# Designing a minibinder against the ribonuclease P protein component

The target was the ribonuclease P protein component from Actinomyces.

Target sequence: MLRSDDFAVAVRSGVRSGNRRIVVHYRAGETGDTSPALVGVVVPKKQVARATHRNRIKRRLRALMRARVDTLAPGSRLVVRGLAGADGASSRQLGADVDHLLARCRDLSAQGRRR

Starting binder sequence: GIRLEFVRHGDVWRASATDPSDDGIDPMLFKHSSEEAARRRFASIIESLLREPELIRELGLSLEFFRAALRELRQ

Folding the sequences together gives this model.
């Protein structure tokens, strides 16, 4: 069985949830997958034109994901995209966003699996 | 250039790559048993992404970031 790209599987075949500040792409690991969880953080130029602003948003999102790593099941793949609304948002607000959107993604993933 | 970070937390290694000049994706690897294991996983992930250039472009990311990161990981 071919294994797809770790980030590609989250984006193309996973679920997503978002707001004006971030989008979370999520794919649960395959049954029996024991690989460490993987998180990618991206802030596209089209969303935030200034590199220093993109880097600040990335640093905040990376810190938030490091603090939450133990909640990620083995084999999980996550891509967190920072949007224009993340520029100027506090770490507290972005943390609440991550928690809410990831919970939503887990619910959506579970709904798709009940069939 | 690409900055690689390998940080030890207790008995596991966490790793990330950043590009201060570009908006490429920054992989974060969690709970590897060694820096070498994290480095190998980074290289594998980046090789996989480079096989999907359309995905990289759809996300608004830079192919050059991933090529540079792979070169840095293999030094």
């Amino acid at each position: 069985m071919l294994r797809s790209d770790d980030f590609a599987v989250a984006v193309r075949s996973g679920v997503r949830s978002g707001n004006r500040r971030i989008v979370v792409h999520y794919r649960a690991g395959e049954t029996g997958d024991t690989s460490p969880a993987l998180v990618g953080v991206v802030v596209p130029k089209k969303q935030v034109a200034r590199a220093t602003h993109r880097n600040r948003i990335k640093r905040r999102l990376r810190a938030l994901m490091r603090a939450r790593v133990d909640t990620l099941a083995p084999g999980s793949r996550l891509v967190v995209r920072g949007l224009a609304g993340a520029d100027g948002a506090s770490s507290r607000q972005l943390g609440a966003d991550v928690d809410h959107l990831l919970a939503r993604c887990r619910d959506l993933s579970a709904q798709g699996r009940r069939r | 250039g690409i900055r690689l970070e390998f940080v030890r937390h207790g008995d596991v290694w966490r790793a990330s790559a950043t590009d201060p000049s570009d908006d490429g994706i920054d992989p974060m690897l969690f709970k590897h048993s060694s820096e070498e294991a994290a480095r190998r996983r980074f290289a594998s992930i980046i090789e996989s992404l480079l096989r999907e250039p359309e995905l990289i472009r759809e996300l608004g990311l830079s192919l050059e970031f991933f090529r540079a990161a792979l070169r840095e990981l293999r030094q």

All structures and binding outcomes here were predicted by computation, and none was measured.

## The binder's third strand and its surroundings

The first variant made the edit R14V in the binder's second strand, where Arg14 only grazed target Arg66. Computed binding went up, and the variant became the template, the design on which further edits were made. Val14 rested against target Arg62, while binder Asp22 gained a backbone hydrogen bond to target Arg54. Removing a positive charge beside two target arginines probably eased repulsion.

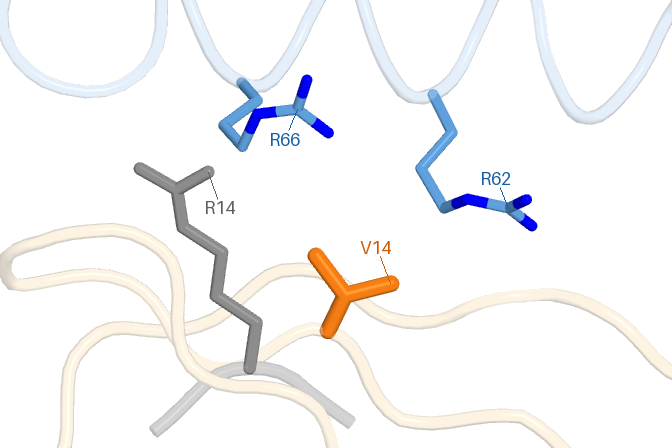
The R14V edit beside target Arg62 and Arg66, with the old binder laid onto the new pose, the old side chain gray, the new one orange and target residues blue. In every panel, a dashed line is a polar contact in that particular model; the discussion ignores those that don't recur across predictions.

I25E/K31T changed a third-strand isoleucine that made a backbone hydrogen bond to target Lys58, and a loop lysine that formed a salt bridge with target Asp70. The pair was predicted to diminish binding. Both interactions disappeared, and the new residues hardly met the target, so either edit could have been responsible.

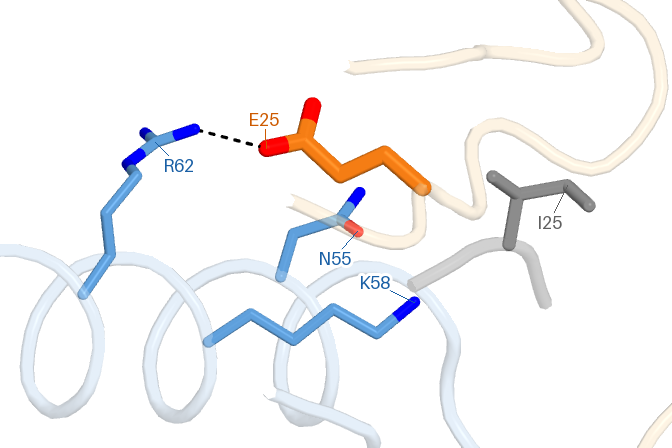
The I25E edit with target Asn55, Lys58 and Arg62.

I25Y replaced the same isoleucine near target Lys58, this time alone. The calculation disfavored it. Tyr25 lost the backbone hydrogen bond and only brushed that lysine, suggesting that a rigid ring with a polar tip fitted poorly here.

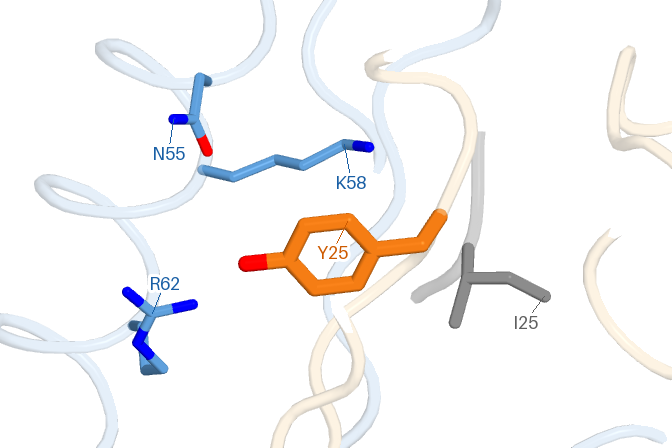
The I25Y edit with target Asn55, Lys58 and Arg62.

V14R/D22G restored the binder's original arginine in place of the valine against target Arg62, and removed a third-strand aspartate that bonded to target Lys45 and Arg54. Computed binding fell sharply. Arg14 brought its positive charge close to target Arg62, and Gly22 kept neither the salt bridge to the lysine nor the backbone hydrogen bond to target Arg54. Repulsion and lost attraction may both have contributed.

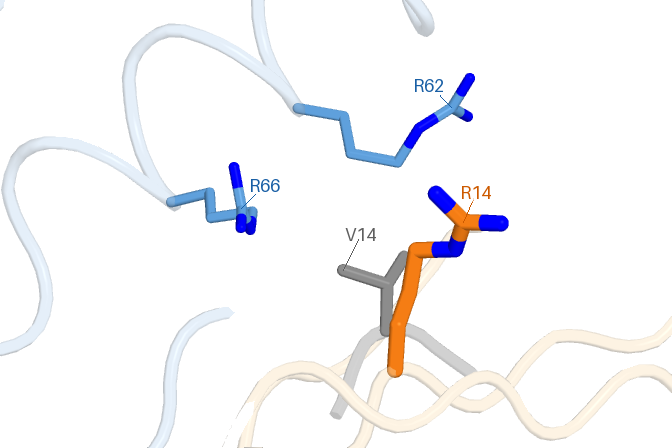
The V14R edit beside target Arg62 and Arg66.

D26R reversed the charge of a third-strand residue that lay against target Val41 and Val42. It was predicted to be damaging. Arg26 gave up that packing and sat near target Lys58, where the two positive charges probably repelled each other.

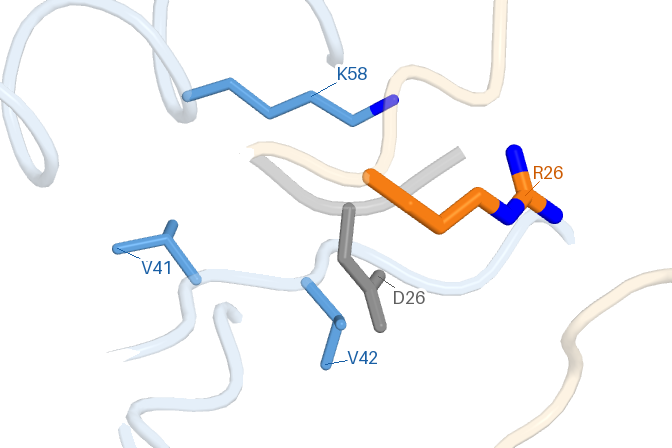
The D26R edit with target Val41, Val42 and Lys58.

P27A/I45V trimmed two binder side chains. In the third strand, Pro27 had touched target Val41 and Lys58 and shared a backbone hydrogen bond with that valine. In the first helix, Ile45 had contacted target Asp6, Phe7 and Leu38. The pair was predicted to boost binding and was carried into the template. Ala27 and Val45 both met target Phe7, binder Asp26 gained packing against target Arg62, and binder Glu58 formed a salt bridge with target Arg16. Smaller side chains may have let the surfaces settle together, though neither edit could be credited alone.

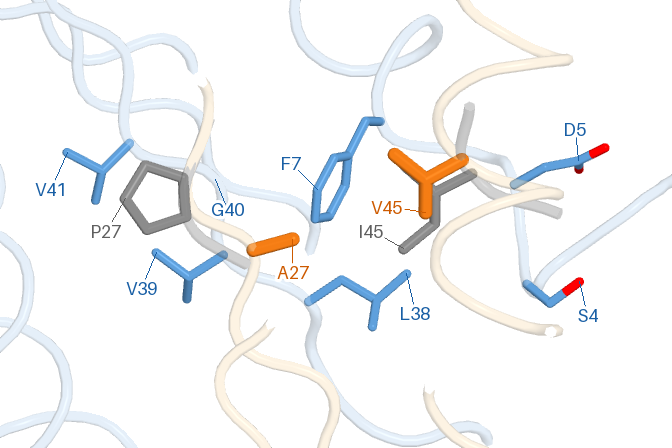
The P27A/I45V edits with target residues including Phe7, Leu38 and Val41.

D26R was then made on this template, where Asp26 paired its backbone with target Val41, lay against target Lys58 and formed a salt bridge with target Arg62. Computed binding went down steeply. Arg26 touched target Val42, but lost both bonds and again approached target Lys58. The larger penalty plausibly reflected how much more the aspartate was doing in this template.

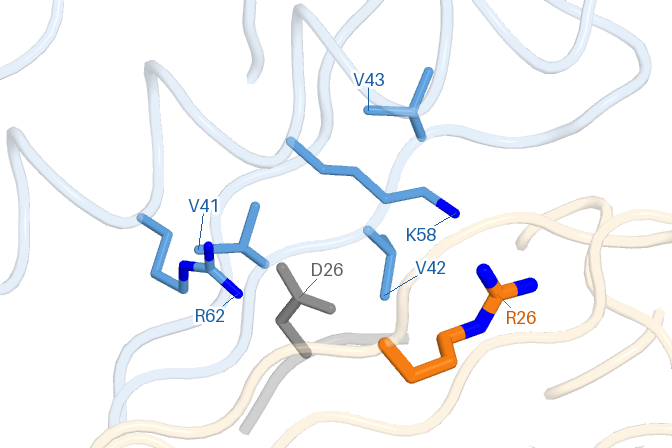
The D26R edit with target Val41, Val42, Val43, Lys58 and Arg62.

## The second helix, its preceding loop and the strand pairing

L59A shortened a leucine in the binder's second helix that nestled against target Val11, His25 and Arg81. The calculation strongly disfavored the edit. Ala59 made only glancing contact with target Pro44 and Arg81. A methyl group was probably too small to cover the surface that leucine had buried.

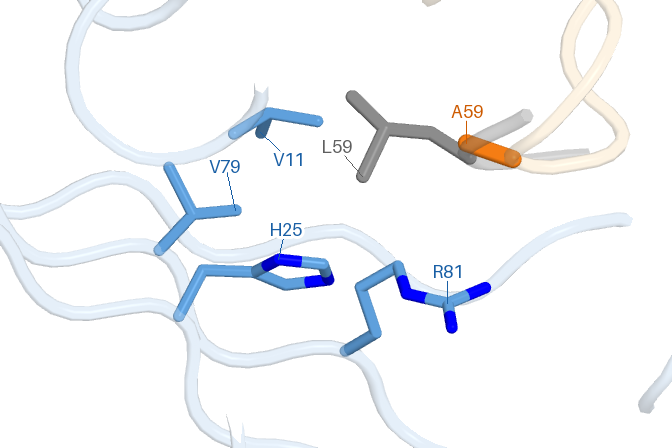
The L59A edit with target Val11, His25, Val79 and Arg81.

M28D altered a third-strand methionine that paired its backbone with target Val39 and lay among target Val39, Arg62, Met65 and Arg66. It was predicted to diminish binding greatly. Asp28 kept the backbone hydrogen bond but none of the packing. Despite the nearby arginines, this site appeared to prefer a long nonpolar group, a reminder that an arginine's carbon chain can also serve as a packing surface.

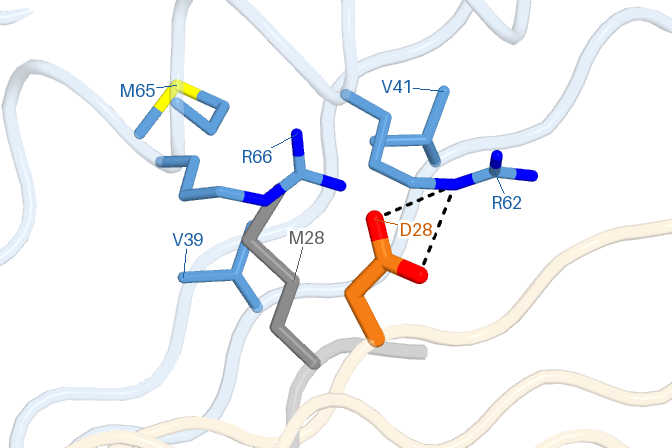
The M28D edit with target Val39, Val41, Arg62, Met65 and Arg66.

L59S put serine in place of the leucine that contacted target Val11, His25 and Arg81. Computed binding dropped far below the template's. Ser59 scarcely reached the target, and neighbouring binder Glu58 lost its salt bridge with target Arg16. Since nonpolar alanine had also fared badly, lost bulk was the likeliest shared cause.

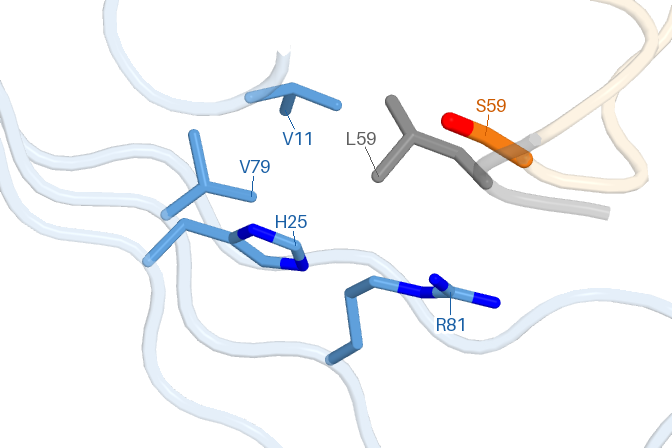
The L59S edit with target Val11, His25, Val79 and Arg81.

E52H changed the loop between the binder's helices, where Glu52 leaned on target Arg12 and formed a salt bridge with it. The edit was predicted to be advantageous and joined the template. His52 still lay against that arginine, now with a hydrogen bond, and also reached target Ala8. Its ring apparently offered enough packing and polar contact to outweigh the lost charge pair.

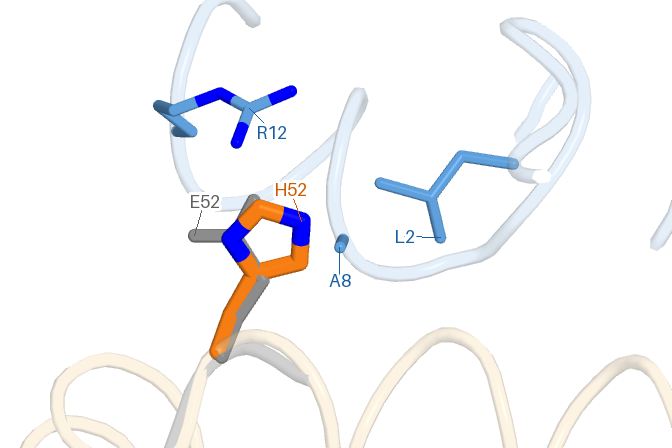
The E52H edit with target Leu2, Ala8 and Arg12.

## Along the third strand

I25V removed one carbon from binder Ile25, which by now sat against target Phe7 and Val42. Computed binding went down. Val25 retained only the valine contact, and binder Asp26 lost a salt bridge with target Lys58. The shorter side chain probably could not span both nonpolar partners.

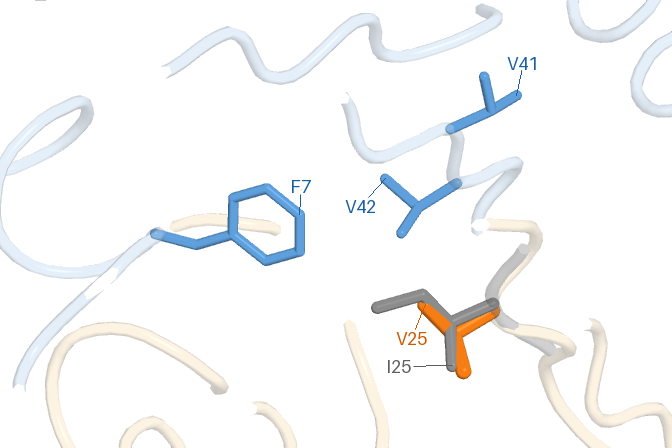
The I25V edit with target Phe7, Val41 and Val42.

D22Y replaced an aspartate whose contact in this template was a backbone hydrogen bond to target Arg54. The calculation disfavored the variant. Tyr22 kept that bond, so the contacts did not explain the result, although losing a negative charge near a basic surface may have mattered.

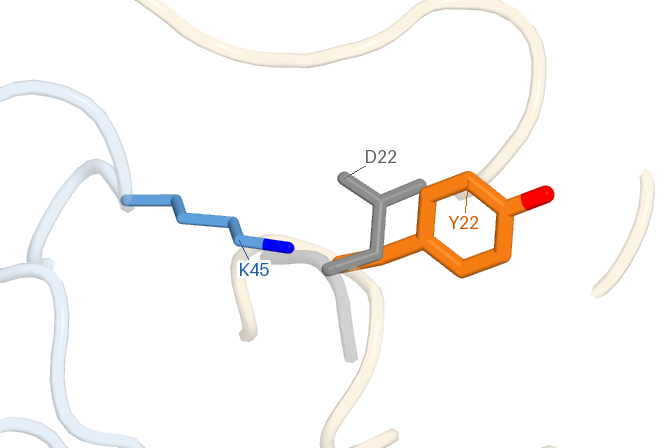
The D22Y edit beside target Lys45.

A27G took away the methyl group with which binder Ala27 touched target Phe7. It was predicted to diminish binding. Gly27 only skimmed the target, and binder Ile25 also lost contact with target Phe7. New polar contacts from binder Ser48 and Arg51 did not compensate. Glycine probably left a gap and made the strand more flexible.

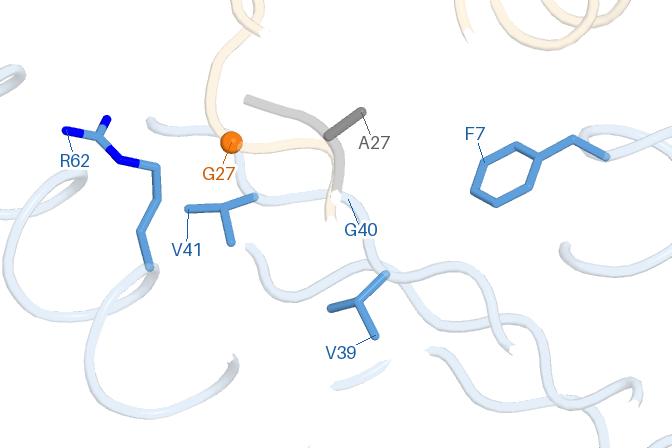
The A27G edit with target Phe7, Val39, Gly40, Val41 and Arg62.

L29R exchanged a third-strand leucine that had only slight contact with target Leu38. The edit was predicted to be severely damaging. The binder shifted, and Arg29 paired its backbone with target Val39 while lying against target Arg62 and Arg66. Binder Pro20, Ser21 and Asp23 lost their hydrogen bonds to the target. The altered strand alignment and the like charge near target Arg66 probably cost more than the new contacts returned.

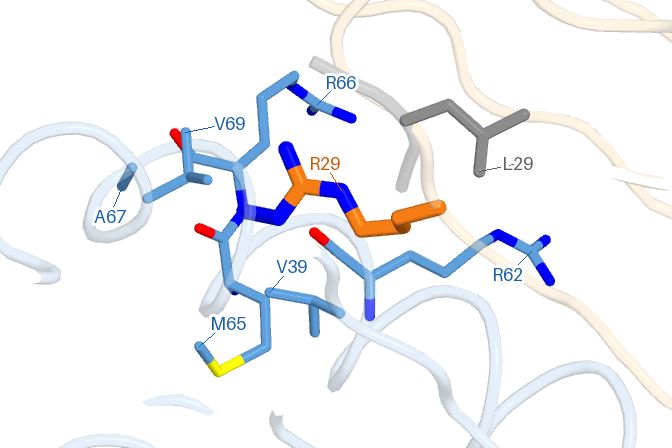
The L29R edit with target residues including Val39, Arg62 and Arg66, with the old binder laid onto the new pose.

I25W/G60A enlarged both the isoleucine against target Phe7 and Val42 and a loop glycine that grazed target Pro44 and Lys46. The pair was predicted to be tolerated, with binding essentially unchanged, and the template was retained. Trp25 kept both partners and added target Val79, while Ala60 remained peripheral. Elsewhere, binder Arg41 lost its salt bridge with target Asp6, and binder His52 its hydrogen bond to target Arg12. Gains and losses may have cancelled.

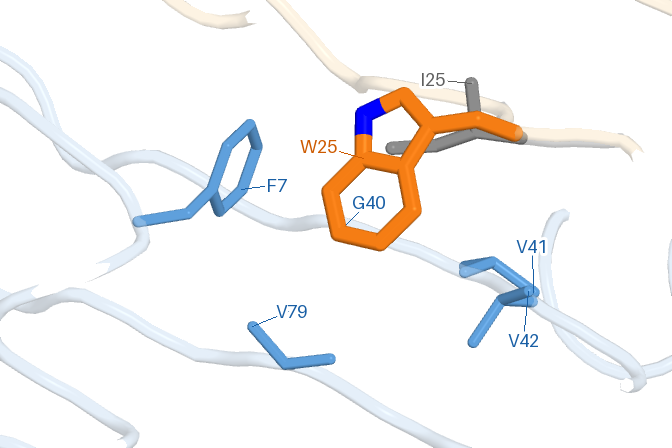
The I25W edit with target residues including Phe7, Val42 and Val79.

## The strand ends and flanking loops

D19E lengthened a second-strand aspartate that made only marginal contact with target Arg54. Computed binding went down sharply. Glu19 found no stable partner on the target, binder Pro20 lost its backbone hydrogen bond to target Arg54, and binder Asp26 parted from target Lys58. With the charge unchanged, the extra length may have disturbed the shape of the adjoining loop.

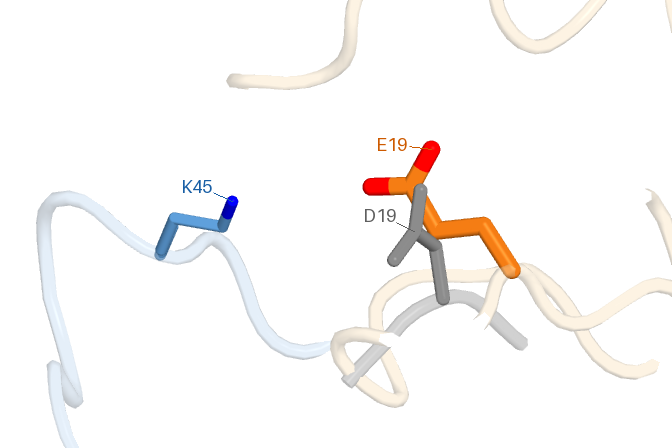
The D19E edit with target Lys45.

P20Q/F30V changed the loop proline whose backbone bonded to target Arg54, and a third-strand phenylalanine resting on target Pro36, Ala37 and Val69. The calculation disfavored the combination. Gln20 held no lasting contact, Val30 no longer reached target Ala37, and hydrogen bonds around the loop rearranged. A looser loop, reduced packing or both could have been responsible.

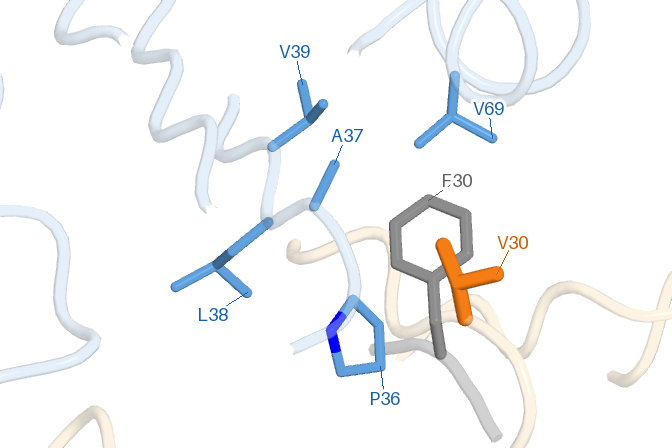
The F30V edit with target Pro36, Ala37, Leu38, Val39 and Val69.

L61E introduced a charge in the loop after the second helix, where Leu61 lay against target Val42 and Pro44. It was predicted to diminish binding substantially. Glu61 kept only the valine contact, and binder Pro20, Ser21 and Asp23 lost their hydrogen bonds to the target. A carboxylate is costly to shield from water and probably suited this nonpolar patch poorly.

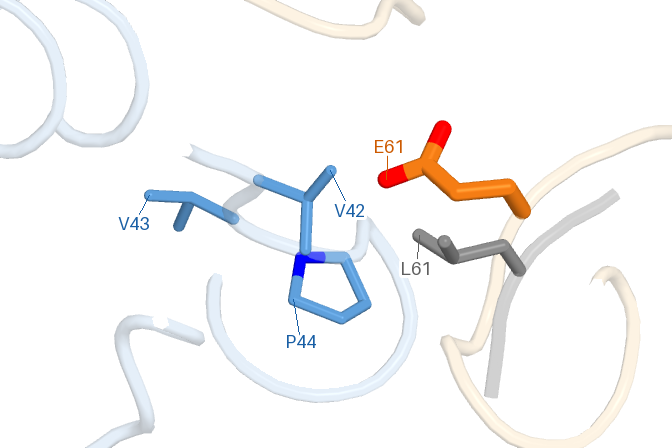
The L61E edit with target Val42, Val43 and Pro44.

## The whole interface and what the target wants

The best design carried R14V/P27A/I45V/E52H. Its computed binding was far better than that of the starting binder, and its interface was predicted with confidence.

Final binder sequence: GIRLEFVRHGDVWVASATDPSDDGIDAMLFKHSSEEAARRRFASVIESLLRHPELIRELGLSLEFFRAALRELRQ

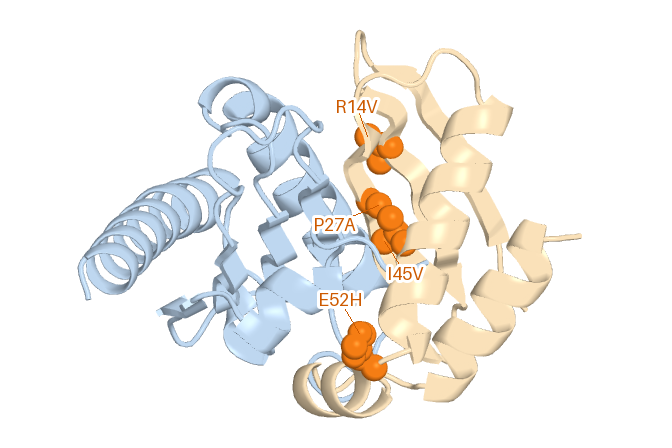
The final complex, with the target pale blue, the binder pale orange and the side chains that differ from the start shown as orange spheres.

The predictions favored a binder whose third strand paired with the target's backbone, joining binder Asp26 to target Val41 and binder Met28 to target Val39. Position 26 suited an acidic side chain facing target Lys58 and Arg62, whereas position 28 suited a long nonpolar one. Around target Phe7, the favored binder residues were Ile25, Ala27 and Val45, the last tested only alongside P27A. Tryptophan at position 25 was tolerated together with G60A. Elsewhere on the binder, the calculations preferred bulky nonpolar leucines at 59 and 61, an uncharged valine at 14, and a histidine at 52 that could both pack and hydrogen-bond against target Arg12.

The predictions argued against arginine at binder positions 14, 26 and 29, near the target's basic helix, and against acidic residues at the packing positions 28 and 61. They also disfavored shrinking binder Ile25, Ala27 or Leu59, and placing tyrosine at 22 or 25. Finally, they favored preserving the binder's stretch from Asp19 to Asp23, which held backbone hydrogen bonds with target Lys45 and Arg54. There, even exchanging Asp19 for glutamate was predicted to be very damaging.